User: The target is a bacterial lumazine-binding protein: MSIEEKIEQVIDDLIQTATTYDISKLDNIYHDKLKVVMIDIDDNVNIADKETFKNIFKSKKEAGDPPMNTWAKYHKIDVDGTNAHVLLSRKNNLSGVNQILTLSIDLLFEDNRWQVIREVIFLRPDLE

The starting antibody Fv is: VH: DVQLVESGGGLVQPGGSLRLSCTVSGISINLYAYTWVRQAPGKGLEYIGYIDSNGNTEYADSVKGRFTISKDTSKNTVYLQMNSLRAEDTAVYYCARIGSFFGTYDLWGQGTLVTVSS VL: DIQMTQSPSTLSASVGDRVTITCQSSQNILGNNLLSWYQQKPGKAPKLLIYWANNLQSGVPSRFSGSGSGTEFTLTISSLQPDDFATYYCAGLQGSFALTFGQGTKLEIK

A model of the two together, with the target as the first chain:
Amino acid sequence: MSIEEKIEQVIDDLIQTATTYDISKLDNIYHDKLKVVMIDIDDNVNIADKETFKNIFKSKKEAGDPPMNTWAKYHKIDVDGTNAHVLLSRKNNLSGVNQILTLSIDLLFEDNRWQVIREVIFLRPDLE
Amino acid sequence: DVQLVESGGGLVQPGGSLRLSCTVSGISINLYAYTWVRQAPGKGLEYIGYIDSNGNTEYADSVKGRFTISKDTSKNTVYLQMNSLRAEDTAVYYCARIGSFFGTYDLWGQGTLVTVSS
Amino acid sequence: DIQMTQSPSTLSASVGDRVTITCQSSQNILGNNLLSWYQQKPGKAPKLLIYWANNLQSGVPSRFSGSGSGTEFTLTISSLQPDDFATYYCAGLQGSFALTFGQGTKLEIK
């Protein structure tokens, strides 16, 4: 299995874990220094750390929300030593609006596993 | 500039009905979810209900069954239909936009006064 | 249902003072930190100041800050300005989009 295929498996596992609100598994996939940058269509910027970002999924689990959309389209996977980058598209309805997301994800190989250390997420309305 | 403007407030007798409008300019109402919040004279803020971009709604227990939220995308307007009005419904009614970042009301109109009195 | 209680209900302070307002919920806020703070001046609509307990909304002066998680949250104004005399509300997320507001704290000039 190529390193690129292993990275894709980590992101696939992240998608399944997040969309079903499995908070304990998120702790293993997300690096403790995780930063998530979210940018909306008005260029409003939110920067969240690991605990803050996990709390979004925790709130949806506590509210009894159904699983989120699992749709994903990979655009690029790059690997450079102990660092990797994934560019992909996703969909959700987290804010009450159907949205398409473009995600730039950085991964770090540490503690004998690949961990997500940074996400930059561009949010746009999905007017399909 | 995005702007929310409420209208339709006024004096109404107990048991009456009134429809409020929240007209949105500068952006399509389909790009966000919207909520209604009221404030009785000299009192705090009370959530009433919301409507999402797909038209799903939810209401606070205090108004459930009497109030209905709807929207008309052709007029870029959110509505609050209020039926069986009571004196305790007297308040300034605000519409607000539910923000892109979960759990926030990031833009508010200036409000419209509803007075329920005989 | 979550109940939000603010303290104090009224606070008198002078320009330049450090001011602290506390918000307490009857149970954990959804996700432990999905709490926001709003400012309202007489005759005006509320304005979002802080979201997710400690994130400053764009355009809000840096003298405002928030902290807390779970059931106890704090809004701090580090050096009070004339424009800051207003009523402040905390709001905790209840369900997906419903906010439960505290009763408000009126900040008055001394």

Where do they meet?

Advisor: The modelled site spans a target helix (Thr52 to Ala63), strands around Met38 and Asn46, and a loop from Asn93 to Asn98. All structures and outcomes here are computed, with no experiment behind them. Binder residues carry HC or LC for heavy or light chain, unlabelled residues are the target's, and each chain is numbered sequentially.

User: LC Leu30 rests against Ser59 and Glu62. Assume LC L30Y is introduced. Is binding predicted to drop?

Advisor: No, it's predicted to rise. Tyrosine keeps both contacts and reaches Ala63, so its ring probably covers the helix better. This mutant becomes the baseline, the best design so far, on which new mutations are made.

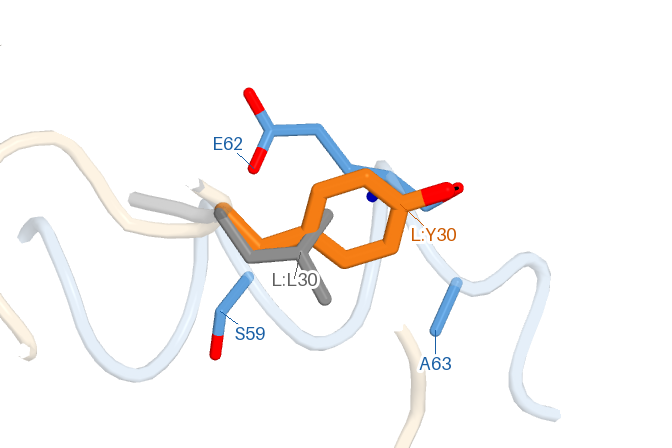
LC L30Y beside Ser59, Glu62 and Ala63, with the old side chain gray, the new one orange and target residues blue. Throughout, dashed lines are the polar contacts of just the one model drawn; the discussion ignores those that don't recur across predictions.

User: HC Ala33 touches Gly96. Is binding gained or reduced with HC A33M?

Advisor: Reduced, in the prediction. Methionine still meets Gly96, but HC Asp52 loses its contact there and HC Ser53 its backbone-to-backbone hydrogen bond. The extra bulk may push the loops apart.

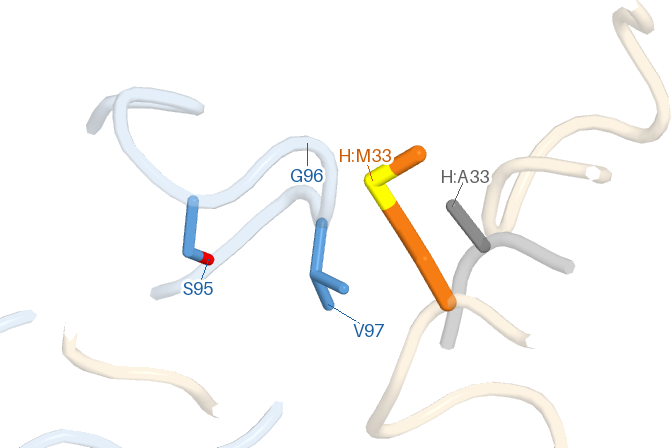
HC A33M with Ser95, Gly96 and Val97.

User: LC Ser96 hydrogen-bonds to Asp65. Could LC S96Q give a tighter hold?

Advisor: No, a looser hold is predicted. Glutamine only grazes Asp65, and is probably too long to reproduce serine's bond.

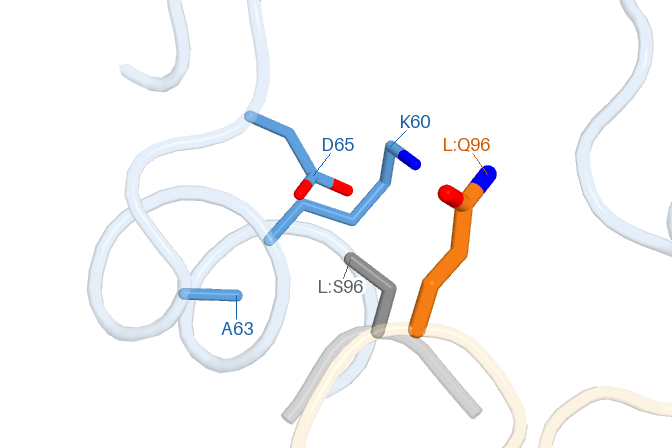
LC S96Q with Lys60, Ala63 and Asp65.

User: HC Ser100 lies against Asp40. True or false: HC S100N binds less well than the baseline.

Advisor: False; it's predicted to bind about as well. Asparagine swaps that contact for a hydrogen bond to Gln99, apparently an even trade. The baseline keeps serine.

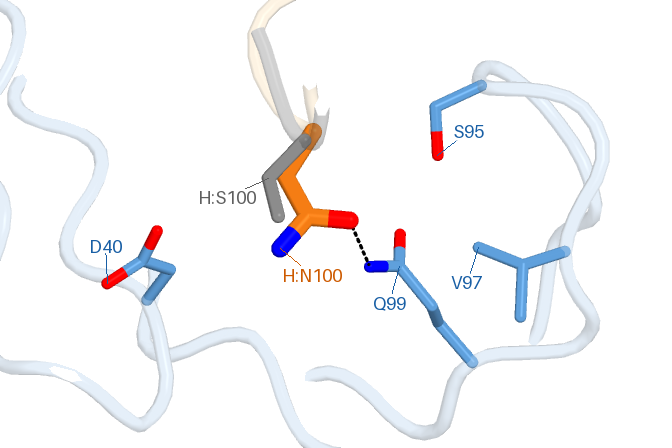
HC S100N with Asp40, Ser95, Val97 and Gln99.

User: The backbone of LC Gly31 hydrogen-bonds to Asn55 and Glu62. With LC G31K, is binding predicted to drop?

Advisor: Yes, it's predicted to drop sharply, and no reliable pose emerges. A backbone this close to the helix may leave no room for a side chain.

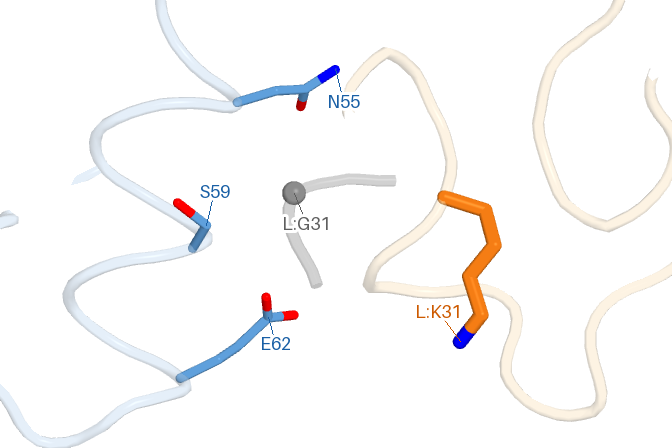
LC G31K laid onto the baseline's pose, with Asn55, Ser59 and Glu62.

User: LC Gly95 just brushes Ala63. Is binding gained or reduced with LC G95V?

Advisor: Predicted binding is greatly reduced. Valine presses on Ala63, and although new polar contacts appear elsewhere, LC Gly31 loses its bond to Glu62 and LC Tyr51 its bond to Asn46. The branched side chain may shift how the light chain sits.

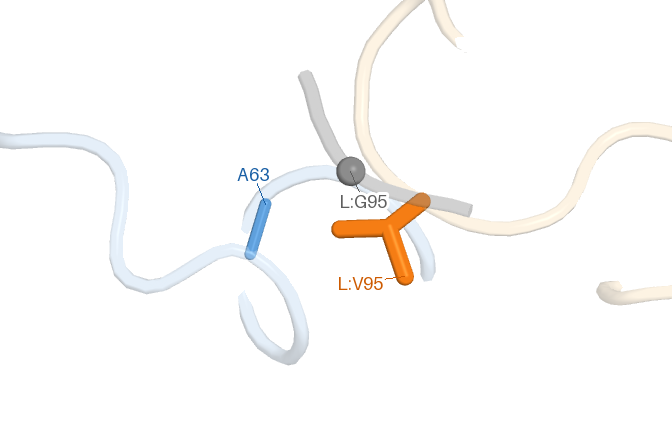
LC G95V with Ala63.

User: HC Tyr32 lightly contacts Ile41, Asp42 and Val97, while LC Gly95 skims Ala63 and LC Ser96 bonds to Asp65. Could HC Y32F with LC G95Y/S96E tighten the hold?

Advisor: No, the predicted hold is far looser, with no dependable pose. Bulk replacing glycine and a negative charge near Asp65 are both plausible causes, but this mutant cannot separate the mutations.

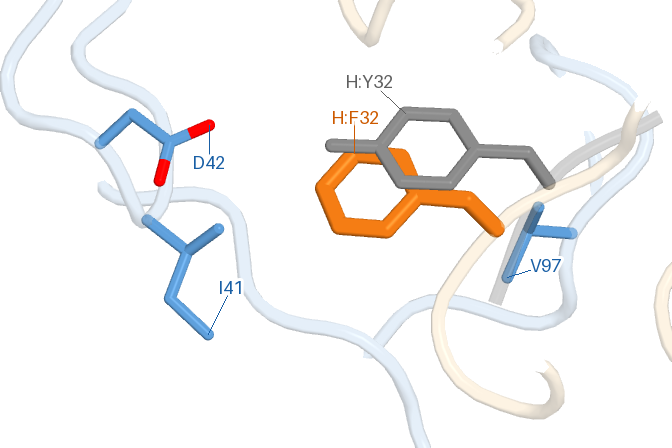
HC Y32F with Ile41, Asp42 and Val97.

User: LC Asn55 hydrogen-bonds to the target's Asn46. True or false: LC N55R binds less well than the baseline.

Advisor: False; it's predicted to bind better. Arginine keeps that bond and adds one to the backbone of Ile47. Its longer reach seems to outweigh the loss of bonds from LC Asn33 to Thr52 and LC Tyr51 to Asn46. The baseline now carries LC L30Y/N55R.

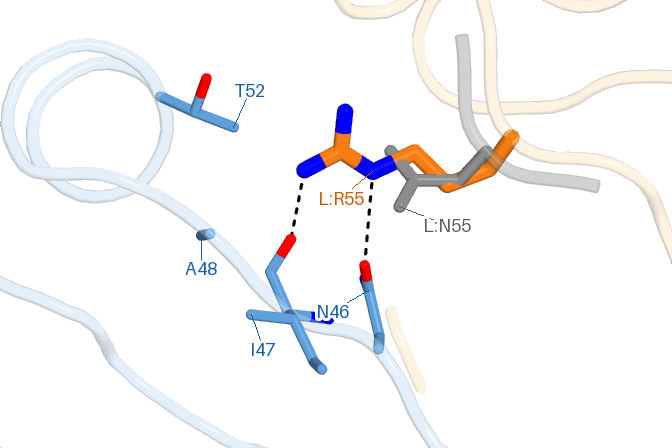
LC N55R with Asn46, Ile47, Ala48 and Thr52.

User: LC Tyr30 covers Ser59, Glu62 and Ala63, and here also bonds to the Glu62 backbone. Assume LC Y30I is introduced. Is binding predicted to drop?

Advisor: Yes, a large drop is predicted. Isoleucine retains only Ser59, and HC Ser100 and HC Phe101 lose interactions with Asp40. A short, branched side chain probably cannot span this stretch of helix.

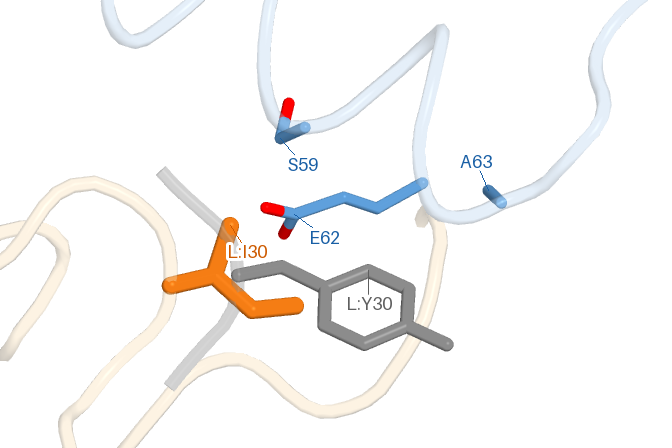
LC Y30I with Ser59, Glu62 and Ala63.

User: HC Phe101 sits against Met38, Asp40, Asn44, Val45, Asn46 and Leu123, and HC Phe102 against Ile56, Lys60 and Ser95. LC Asn32 hardly reaches Asn55 and Lys58. Is binding gained or reduced with HC F101K/F102R plus LC N32Y?

Advisor: Heavily reduced, by prediction, and the binder cannot be placed with confidence. Replacing both rings with positive charges probably spoils their packing, though no mutation is tested alone.

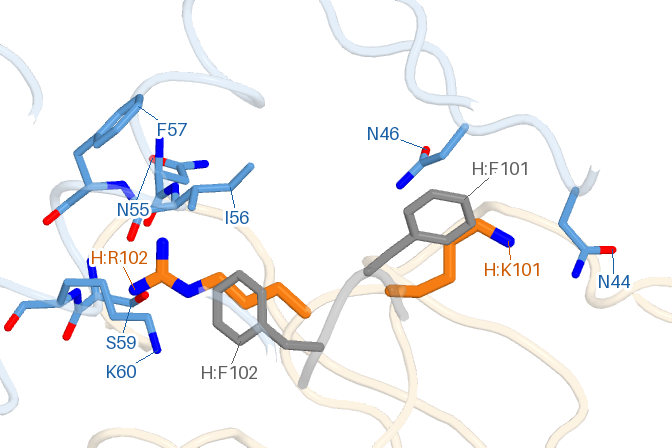
HC F101K/F102R laid onto the baseline's pose, near Asn44, Asn46, Ile56 and Lys60.

User: LC Gly31 has those backbone bonds to Asn55 and Glu62. Could LC G31L give a tighter hold?

Advisor: No, a much looser one is predicted, without a trustworthy pose. Uncharged leucine fares like lysine, suggesting that glycine's small size or backbone freedom is what matters.

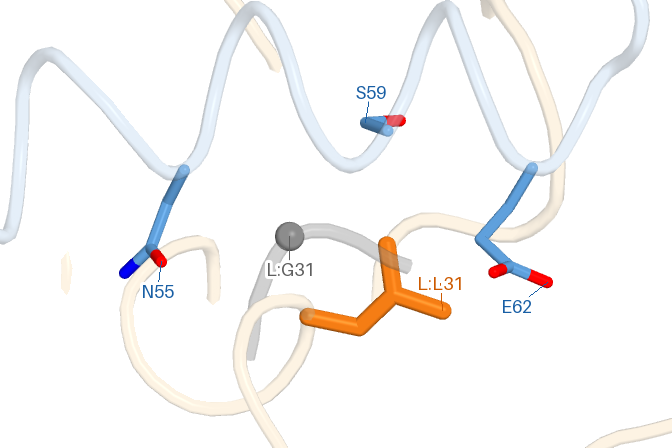
LC G31L with Asn55, Ser59 and Glu62.

User: HC Phe101 lies on the strands, HC Phe102 meets the helix, and LC Ser96 bonds to Asp65. True or false: HC F101L/F102R with LC S96G falls short of the baseline.

Advisor: True, it's predicted to bind far less well, and its pose is uncertain. Losing the rings, putting arginine near Lys60 and removing serine's hydroxyl could each contribute.

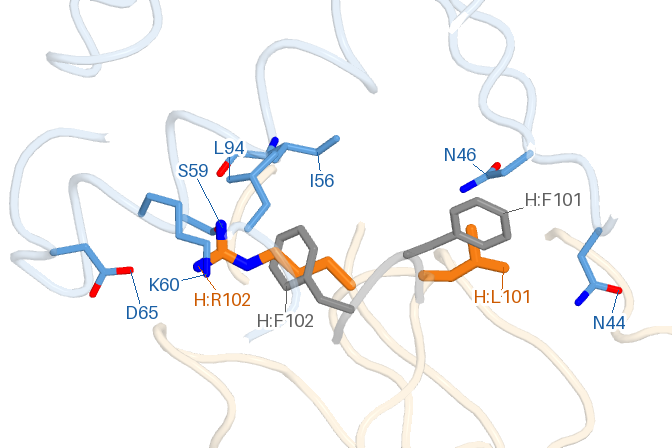
HC F101L/F102R laid onto the baseline's pose, near Asn46, Ile56, Lys60 and Leu94.

User: HC Ile98 makes only glancing contact with Ser95. With HC I98V, is binding predicted to drop?

Advisor: Yes, it's predicted to drop. Valine grazes Ser95 too, so direct contact doesn't explain it. HC Phe102 leaves Ile56 and LC Phe97 leaves Leu94, hinting that isoleucine helps position those rings.

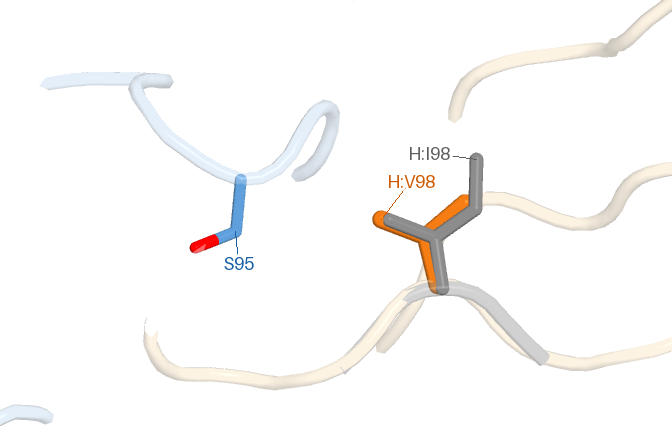
HC I98V with Ser95.

User: LC Tyr30 still spans Ser59, Glu62 and Ala63. Is binding gained or reduced with the reversion LC Y30L?

Advisor: Predicted binding is reduced. Leucine gives up Ala63 and the bond to the Glu62 backbone, again suggesting that tyrosine's reach matters.

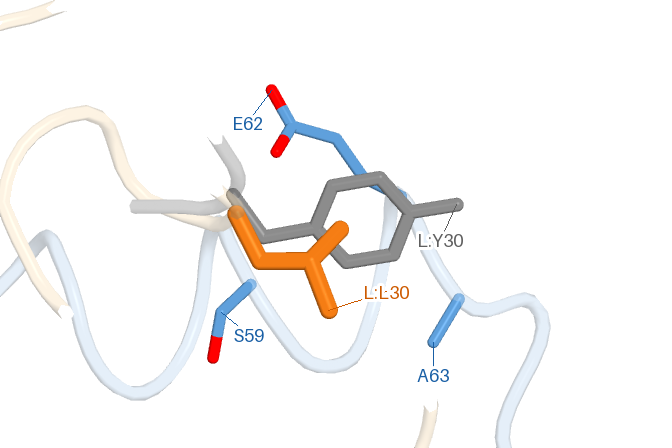
LC Y30L with Ser59, Glu62 and Ala63.

User: HC Ser53 hydrogen-bonds to the backbones of Gly96 and Asn98 and touches Val97. Could HC S53Q tighten the hold?

Advisor: No, the modelled hold is far looser. Glutamine keeps Val97 and Asn98, but the Gly96 bonds vanish, HC Ala33 and HC Asp52 leave Gly96, and HC Asn54 loses its bond to Asn98. Despite new contacts elsewhere, the longer side chain seems to disrupt a close fit.

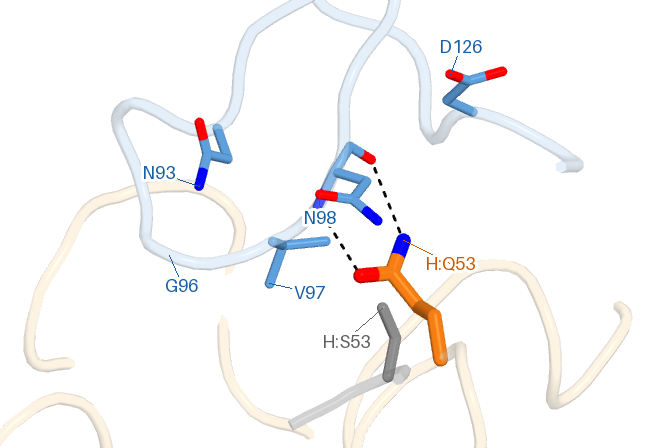
HC S53Q with Gly96, Val97 and Asn98.

User: HC Leu31 contacts Pro125 and Leu127. LC Asn32 skims Asn55 and Lys58, and LC Leu34 skims Asn55 and Ser59. True or false: HC L31A with LC N32D/L34F binds less well than the baseline.

Advisor: False; it's predicted to bind better, and all three mutations are kept. LC Asp32 forms a salt bridge with Lys58, albeit near the like-charged Glu62, and LC Phe34 settles onto Asn55, Ile56 and Ser59. HC Ala31 keeps only Pro125, and LC Tyr30 loses its hydrogen bond. The added helix contacts plausibly outweigh the losses, but no single mutation can take the credit.

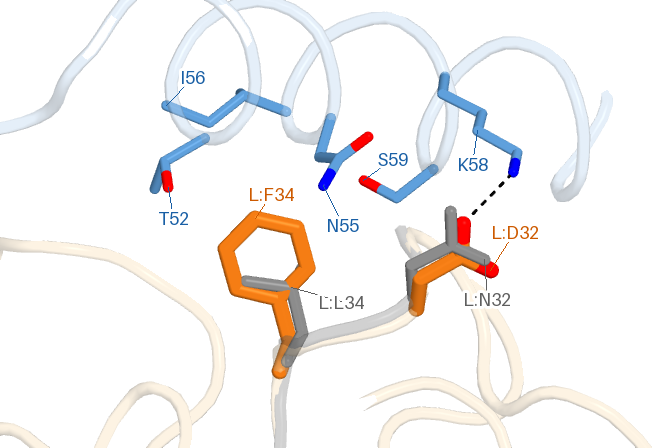
LC N32D/L34F with Asn55, Ile56, Lys58 and Ser59.

User: Which design is best overall?

Advisor: HC L31A with LC L30Y/N32D/L34F/N55R is predicted to bind far better than the start, with a confidently modelled interface. Its sequence is: VH: DVQLVESGGGLVQPGGSLRLSCTVSGISINAYAYTWVRQAPGKGLEYIGYIDSNGNTEYADSVKGRFTISKDTSKNTVYLQMNSLRAEDTAVYYCARIGSFFGTYDLWGQGTLVTVSS VL: DIQMTQSPSTLSASVGDRVTITCQSSQNIYGDNFLSWYQQKPGKAPKLLIYWANRLQSGVPSRFSGSGSGTEFTLTISSLQPDDFATYYCAGLQGSFALTFGQGTKLEIK

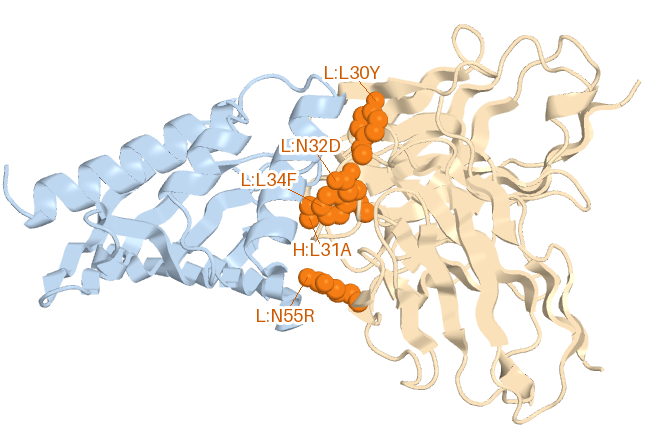
The final complex, with the target pale blue, the binder pale orange and side chains that differ from the start as orange spheres.

User: What does this target want from a binder?

Advisor: Along the helix, the predictions favor a broad ring at LC Tyr30 next to LC Gly31, whose backbone does the bonding. Acidic LC Asp32 and aromatic LC Phe34 are favored as a set with HC Ala31. On the strands, the best model uses the rings of HC Phe101 and LC Trp52, plus a long hydrogen-bond donor at LC Arg55. Small residues suit the loops: HC Ala33 and HC Ser53 against Gly96, and LC Ser96 against Asp65.

The predictions argue against enlarging those small residues, adding bulk at LC Gly31 or LC Gly95, or trimming LC Tyr30 or HC Ile98. They also disfavor the combinations that remove the rings of both HC Phe101 and HC Phe102.